Interviewer: The target is a TlpA family protein disulfide reductase from a Verrucomicrobiota bacterium: MKKIAIALYAGLLIGLSMAPAPAQMVLVKEGGQLPALALNYLGKQPELTGKPLLVEFWATWCPPCRKSIPHLNEIYSKYKSQGLQIVGITDEDEATVKKFQKQIPMDYSVAISTPGSIYQQFGITAIPTAFLVNKGGKIVWTGHPMELSETEIQSVLN

The starting design is an 87-residue minibinder: GEKKKVKKYMKKVKKLMKKIRKLLKKLKKSLKPEEKPEFEKYKKEIKALVAKSFDIIEENEDELGDEGKKIEKEVIKLLAEAESLEQ

In silico complex, binder last:
Amino acid sequence: MKKIAIALYAGLLIGLSMAPAPAQMVLVKEGGQLPALALNYLGKQPELTGKPLLVEFWATWCPPCRKSIPHLNEIYSKYKSQGLQIVGITDEDEATVKKFQKQIPMDYSVAISTPGSIYQQFGITAIPTAFLVNKGGKIVWTGHPMELSETEIQSVLN
Amino acid sequence: GEKKKVKKYMKKVKKLMKKIRKLLKKLKKSLKPEEKPEFEKYKKEIKALVAKSFDIIEENEDELGDEGKKIEKEVIKLLAEAESLEQ
Repeated sequence: MKKIAIALYAGLLIGLSMAPAPAQMVLVKEGGQLPALALNYLGKQPELTGKPLLVEFWATWCPPCRKSIPHLNEIYSKYKSQGLQIVGITDEDEATVKKFQKQIPMDYSVAISTPGSIYQQFGITAIPTAFLVNKGGKIVWTGHPMELSETEIQSVLN
Repeated sequence: GEKKKVKKYMKKVKKLMKKIRKLLKKLKKSLKPEEKPEFEKYKKEIKALVAKSFDIIEENEDELGDEGKKIEKEVIKLLAEAESLEQ
């Protein structure tokens, strides 16, 4: 393997060629594999292995997230019996989310992430953002939850 | 009646918005990297007040009508101002 000639090319290669191999990076995008989720679930931890999954990043202060909740409840109600799991992920504290849920029911699983790490791993720059995952763990769709079609959901239920 | 309830809810939201504006001033004064704990604290507090404002507006949407939609847009602008600030 070619080593960096640091003394001779310090400004040329240090930032680019000294980077660790991409095997340490998990790319969360359509066509990629869903990484392991280290989350603190509110209530019962769902069984996700081998099941179709919709992951949604949201927050109680986010107006389009709040408007999406009834839609997600409807999706969950319709497809739960066919194995669909839905997990809503927020970085807010448990007390904030539990208080919010008293006013706006969320029928699907909700989890708290530790600040920073999972949002960065998923490349979250705006919320709400959702990821549809097939039974094999492959991400087949990403987008705004209100834009998720029945056709896309059906594609992960088989 | 209904007009009295609308004035009550609008007053509650406007009081929250005043608190948000006060926190925005503090947020703008904490942009240096060594002030990251204060910056994160103020941003979290703003978001909590924004959520509370939306709770009031949405719970009383039918009674507030167009007044509720107007003040909701104002709260959204305050949120956007907070989100535009980064260290």

How does it sit?

Designer: Every structure and binding outcome here is computed, not measured. The binder's second helix lays Lys47, Val50, Ala51 and Phe54 against target Trp61, while Asp55 and Glu58 form salt bridges with target Arg66. From the binder's third helix, Ile76 meets target Pro63 and Leu79 meets Trp61.

Interviewer: Binder Lys47 rests on target Trp61, and binder Glu83 grazes it. Do Lys47Glu and Glu83Asn leave the target bound more firmly?

Designer: No, far less firmly, by prediction, with no reliable pose. Glutamate reverses lysine's charge and offers less hydrocarbon to the aromatic ring, which may matter, though the mutations aren't separated.

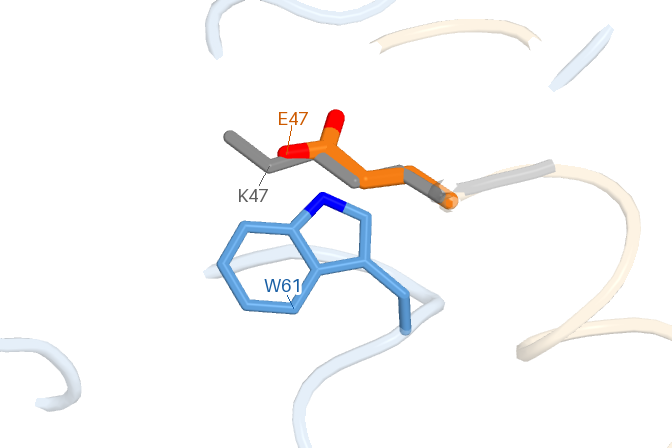
Lys47Glu beside target Trp61, with the old side chain gray, the new one orange and target residues blue. The close-ups each come from a single predicted structure, whose polar contacts are dashed; some don't hold up in repeat predictions, and the text doesn't count them.

Interviewer: Binder Phe54 touches target Trp61, Pro63 and Arg66, and Glu58 pairs with Arg66. Would Phe54Ile with Glu58Phe tighten or loosen the grip?

Designer: Loosen it greatly, in the model, leaving the placement uncertain. Phenylalanine cannot replace a salt bridge, and isoleucine may fill the central position poorly.

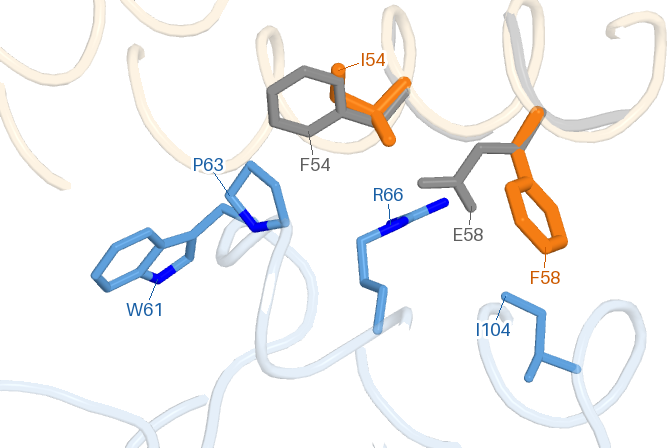
Phe54Ile and Glu58Phe overlaid on the earlier pose, near target Trp61, Pro63 and Arg66.

Interviewer: Say we engineer in Phe54Asn and Asp55Ser, replacing that central ring and the other acid paired with target Arg66. Gain, loss, or no real change?

Designer: A large predicted loss, without a dependable pose. Small polar side chains probably surrender both nonpolar packing and charge pairing.

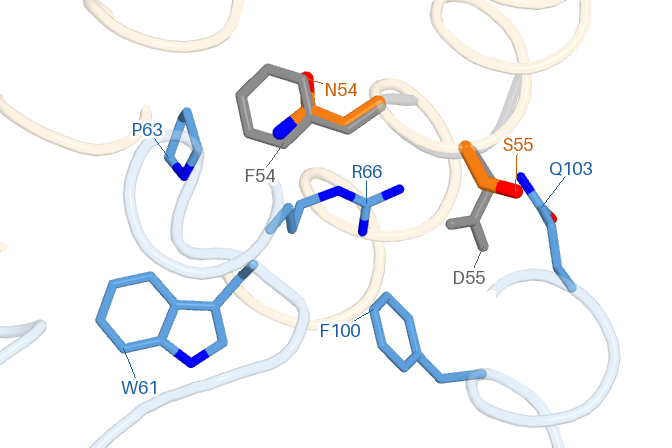
Phe54Asn and Asp55Ser overlaid on the earlier pose, near target Trp61, Pro63 and Arg66.

Interviewer: Binder Lys44 has no lasting contact, while Ala51 nestles against target Thr60 and Trp61. Do Lys44Arg and Ala51Glu improve recognition?

Designer: No, predicted recognition worsens sharply, and no clear pose emerges. I suspect the glutamate, which brings bulk and charge where a methyl group sufficed.

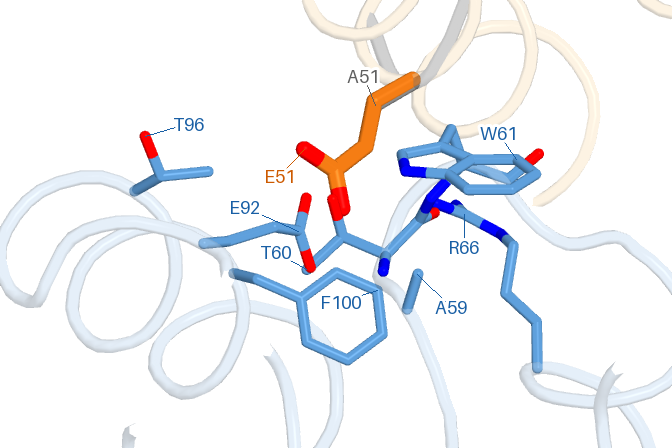
Ala51Glu overlaid on the earlier pose, near target Thr60, Trp61 and Arg66.

Interviewer: Would you expect Ala51Glu to loosen the hold when paired with Ile76Tyr, which replaces a binder contact with target Pro63?

Designer: Yes, the computed hold is much looser and the docking uncertain. Ala51Glu recurs, strengthening my suspicion, so this says little about tyrosine at 76.

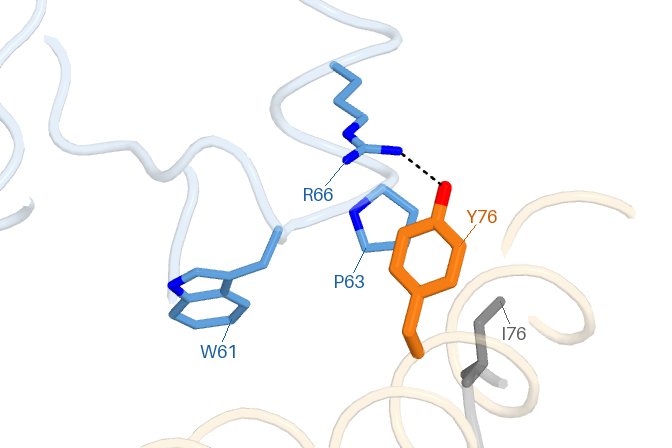
Ile76Tyr near target Trp61, Pro63 and Arg66.

Interviewer: Binder Glu58 pairs with target Arg66, and Glu59 just reaches target Gln103. Do Glu58Tyr and Glu59Tyr bind the target more firmly than the running best, still the starting design?

Designer: No, much less firmly in the prediction, which finds no convincing arrangement. Losing the negative charge opposite Arg66 is a plausible cause.

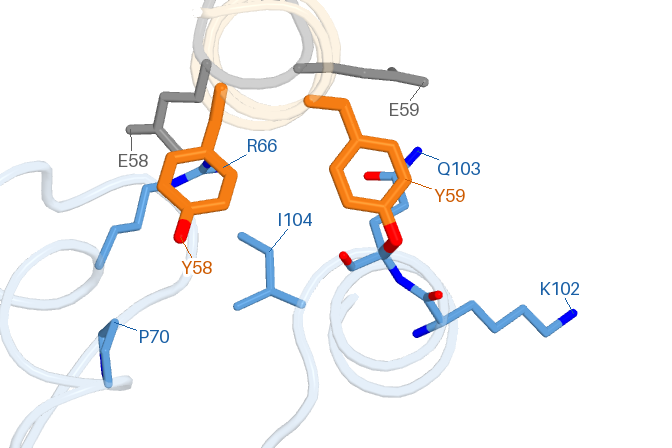
Glu58Tyr and Glu59Tyr near target Arg66, Gln103 and Ile104.

Interviewer: Binder Lys47 and Phe54 both lean on target Trp61. Would Lys47Ser with Phe54Glu tighten or loosen the grip?

Designer: Loosen it severely, as modelled, with no settled pose. Serine is probably too short to cover the ring, and glutamate puts charge against a largely nonpolar patch.

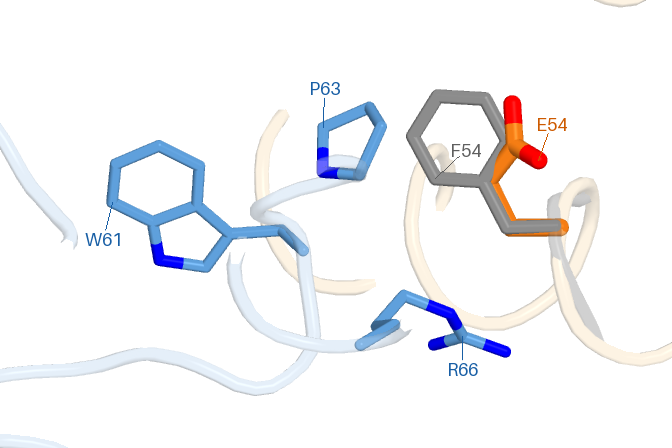
Phe54Glu overlaid on the earlier pose, near target Trp61, Pro63 and Arg66.

Interviewer: Say we introduce Val50Phe, where the binder presses on target Trp61, and Glu59Lys, where it skims Gln103. Gain, loss, or no real change?

Designer: A predicted gain, and this becomes the running best. Lys59 hydrogen-bonds to target Gln103, and binder Leu79 picks up Pro63, while Phe50 only brushes Trp61. Lysine's reach and hydrogen-bond donation may help, but neither mutation can be credited alone.

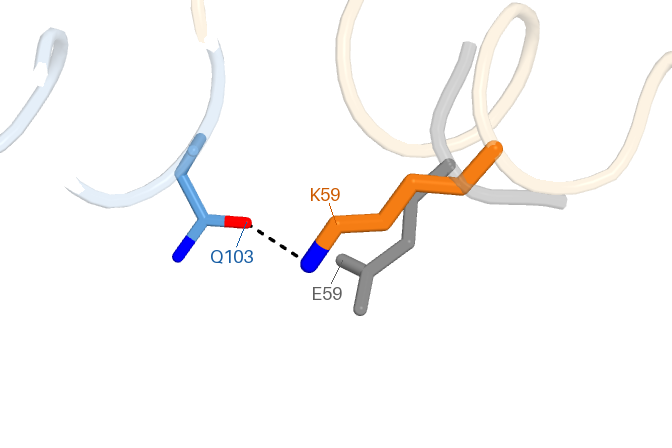
Glu59Lys beside target Gln103.

Interviewer: Binder Glu58 still pairs with target Arg66, and Ile76 now only grazes Pro63. Do Glu58Asp and Ile76Met improve recognition?

Designer: No, modelled recognition falls far below the running best, with no trustworthy pose. Aspartate keeps the charge but is a carbon shorter, so reach may matter. The methionine could also contribute.

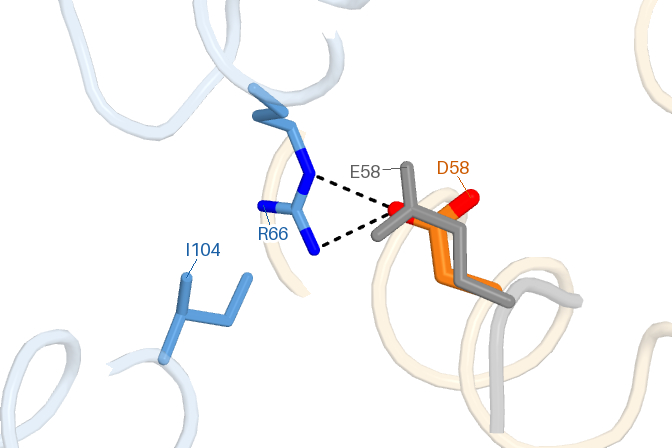
Glu58Asp near target Arg66 and Ile104.

Interviewer: Binder Asp55 pairs with target Arg66, and Lys59 bonds to Gln103. Would you expect Asp55Gly and Lys59Pro to loosen the hold?

Designer: Yes, the predicted hold loosens drastically and the pose becomes unclear. Both polar side chains disappear, and glycine and proline tend to destabilize helices.

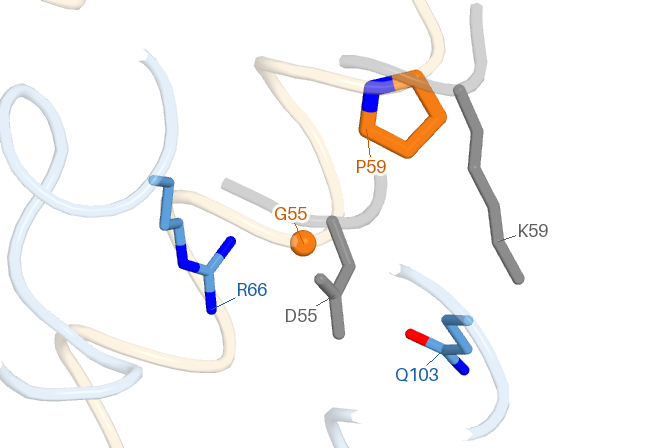
Asp55Gly and Lys59Pro near target Arg66 and Gln103.

Interviewer: Binder Ala51 now rests on target Thr60. Does Ala51Tyr, with Lys59Tyr replacing the partner of Gln103, leave the target more firmly bound?

Designer: No, far less firmly by computation, and without a credible placement. Tyrosine may crowd position 51, as glutamate may have, although Lys59 is gone too.

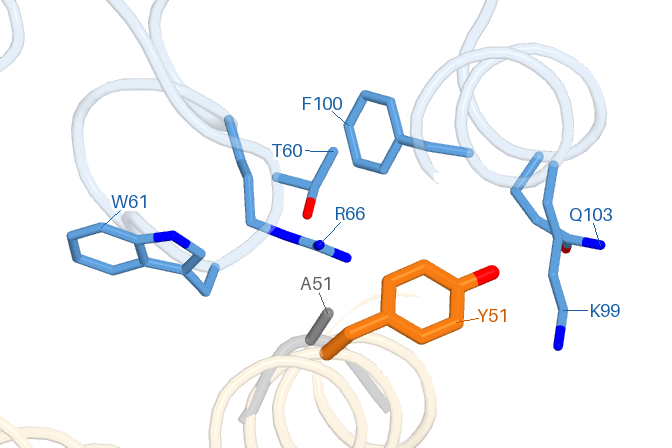
Ala51Tyr overlaid on the earlier pose, near target Thr60, Trp61 and Arg66.

Interviewer: In the running best, binder Phe54 contacts target Pro63 and Arg66, and Leu79 contacts Trp61 and Pro63. Would Phe54Leu with Leu79Tyr tighten or loosen the grip?

Designer: Tighten it, the model says, so both carry forward. Leu54 keeps those partners, while Tyr79 spreads across target Trp61, Cys62, Pro63 and Pro64. Binder Ala51 gains a backbone hydrogen bond with Arg66, and Glu58 also packs against that arginine. Aromatic rings suit proline surfaces, and the smaller leucine may let the helix settle closer.

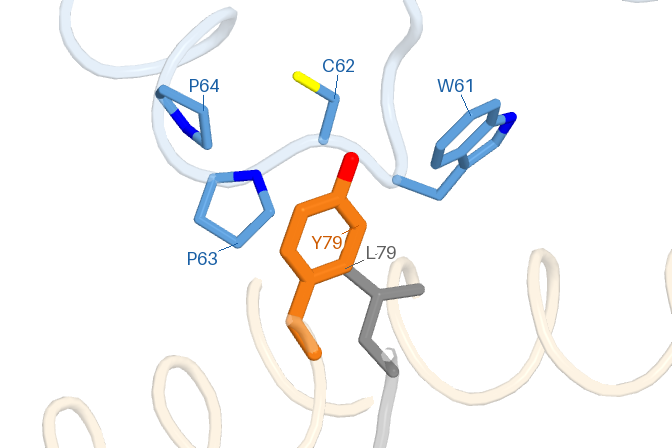
Leu79Tyr beside target Trp61, Cys62, Pro63 and Pro64.

Interviewer: Binder Lys47 lies on target Trp61, which Phe50 only brushes. Say we make Lys47Arg and Phe50Val. Gain, loss, or no real change?

Designer: A computed gain, giving a new running best. Arg47 stays on Trp61, and the restored Val50 lightly touches Trp61 and Pro63. Binder Asp55 gains a backbone hydrogen bond with Gln103, while the Ala51 bond and extra Glu58 packing vanish. Arginine's flat, charged tip may suit tryptophan, though the contacts don't clearly explain the gain.

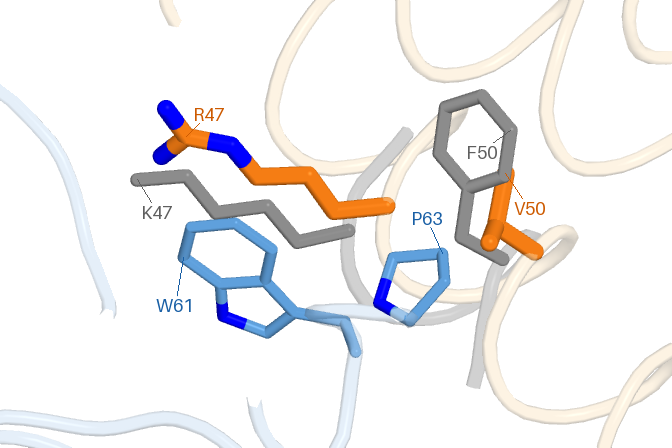
Lys47Arg and Phe50Val near target Trp61 and Pro63.

Interviewer: Binder Leu54 sits against target Pro63 and Arg66, and Glu58 retains its salt bridge. Do Leu54Phe and Glu58Tyr improve recognition?

Designer: No, predicted recognition is much worse, with no well-defined pose. Phenylalanine was accommodated at 54 earlier, so losing the acid seems the likelier cause.

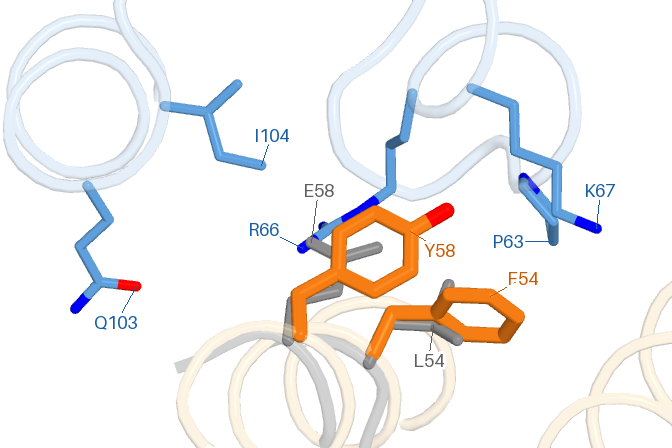
Leu54Phe and Glu58Tyr near target Pro63, Arg66 and Lys67.

Interviewer: At those same positions facing target Pro63 and Arg66, would you expect Leu54Ile and Glu58Asp to loosen the hold?

Designer: Yes, the modelled hold is far looser. Asp58 still forms the salt bridge, but Ile54 keeps only Pro63, and Asp55 loses its bond to Gln103. Binder Val50 and Tyr79 gain packing on Pro63 and Pro64, respectively. Isoleucine's branching near the backbone and aspartate's shorter reach may shift the helix unfavorably.

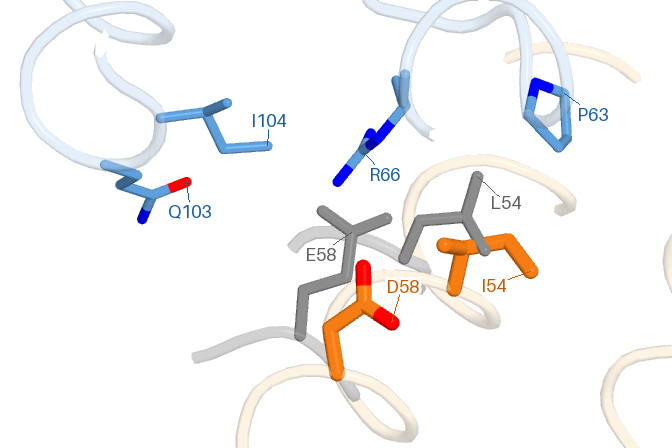
Leu54Ile and Glu58Asp near target Pro63, Arg66 and Gln103.

Interviewer: Which design comes out best overall?

Designer: The one carrying Lys47Arg, Phe54Leu, Glu59Lys and Leu79Tyr. It is predicted to bind far better than the start, with a confidently modelled interface: GEKKKVKKYMKKVKKLMKKIRKLLKKLKKSLKPEEKPEFEKYKKEIRALVAKSLDIIEKNEDELGDEGKKIEKEVIKLYAEAESLEQ

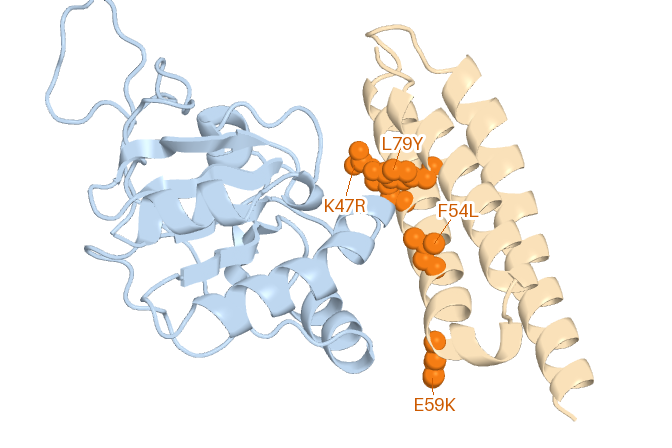
The final complex, with the target pale blue, the binder pale orange and side chains differing from the start as orange spheres.

Interviewer: What does this target want from a binder?

Designer: The predictions favor covering target Trp61 and Pro63 while pairing acids with Arg66. On the binder, that means a long positive side chain at 47, preferably arginine, a small alanine at 51, leucine at 54, isoleucine at 76 and a broad tyrosine ring at 79. Asp55 and Glu58 supply the acids, and Glu72 adds a salt bridge to target Lys67. Lys59 is less certain, since its hydrogen bond isn't among the final design's main contacts.

The predictions disfavor bulk at 51, polar residues or isoleucine at 54, replacing Asp55 or Glu58, and helix breakers along that face. Since every step pairs mutations, these preferences for individual positions remain inferences.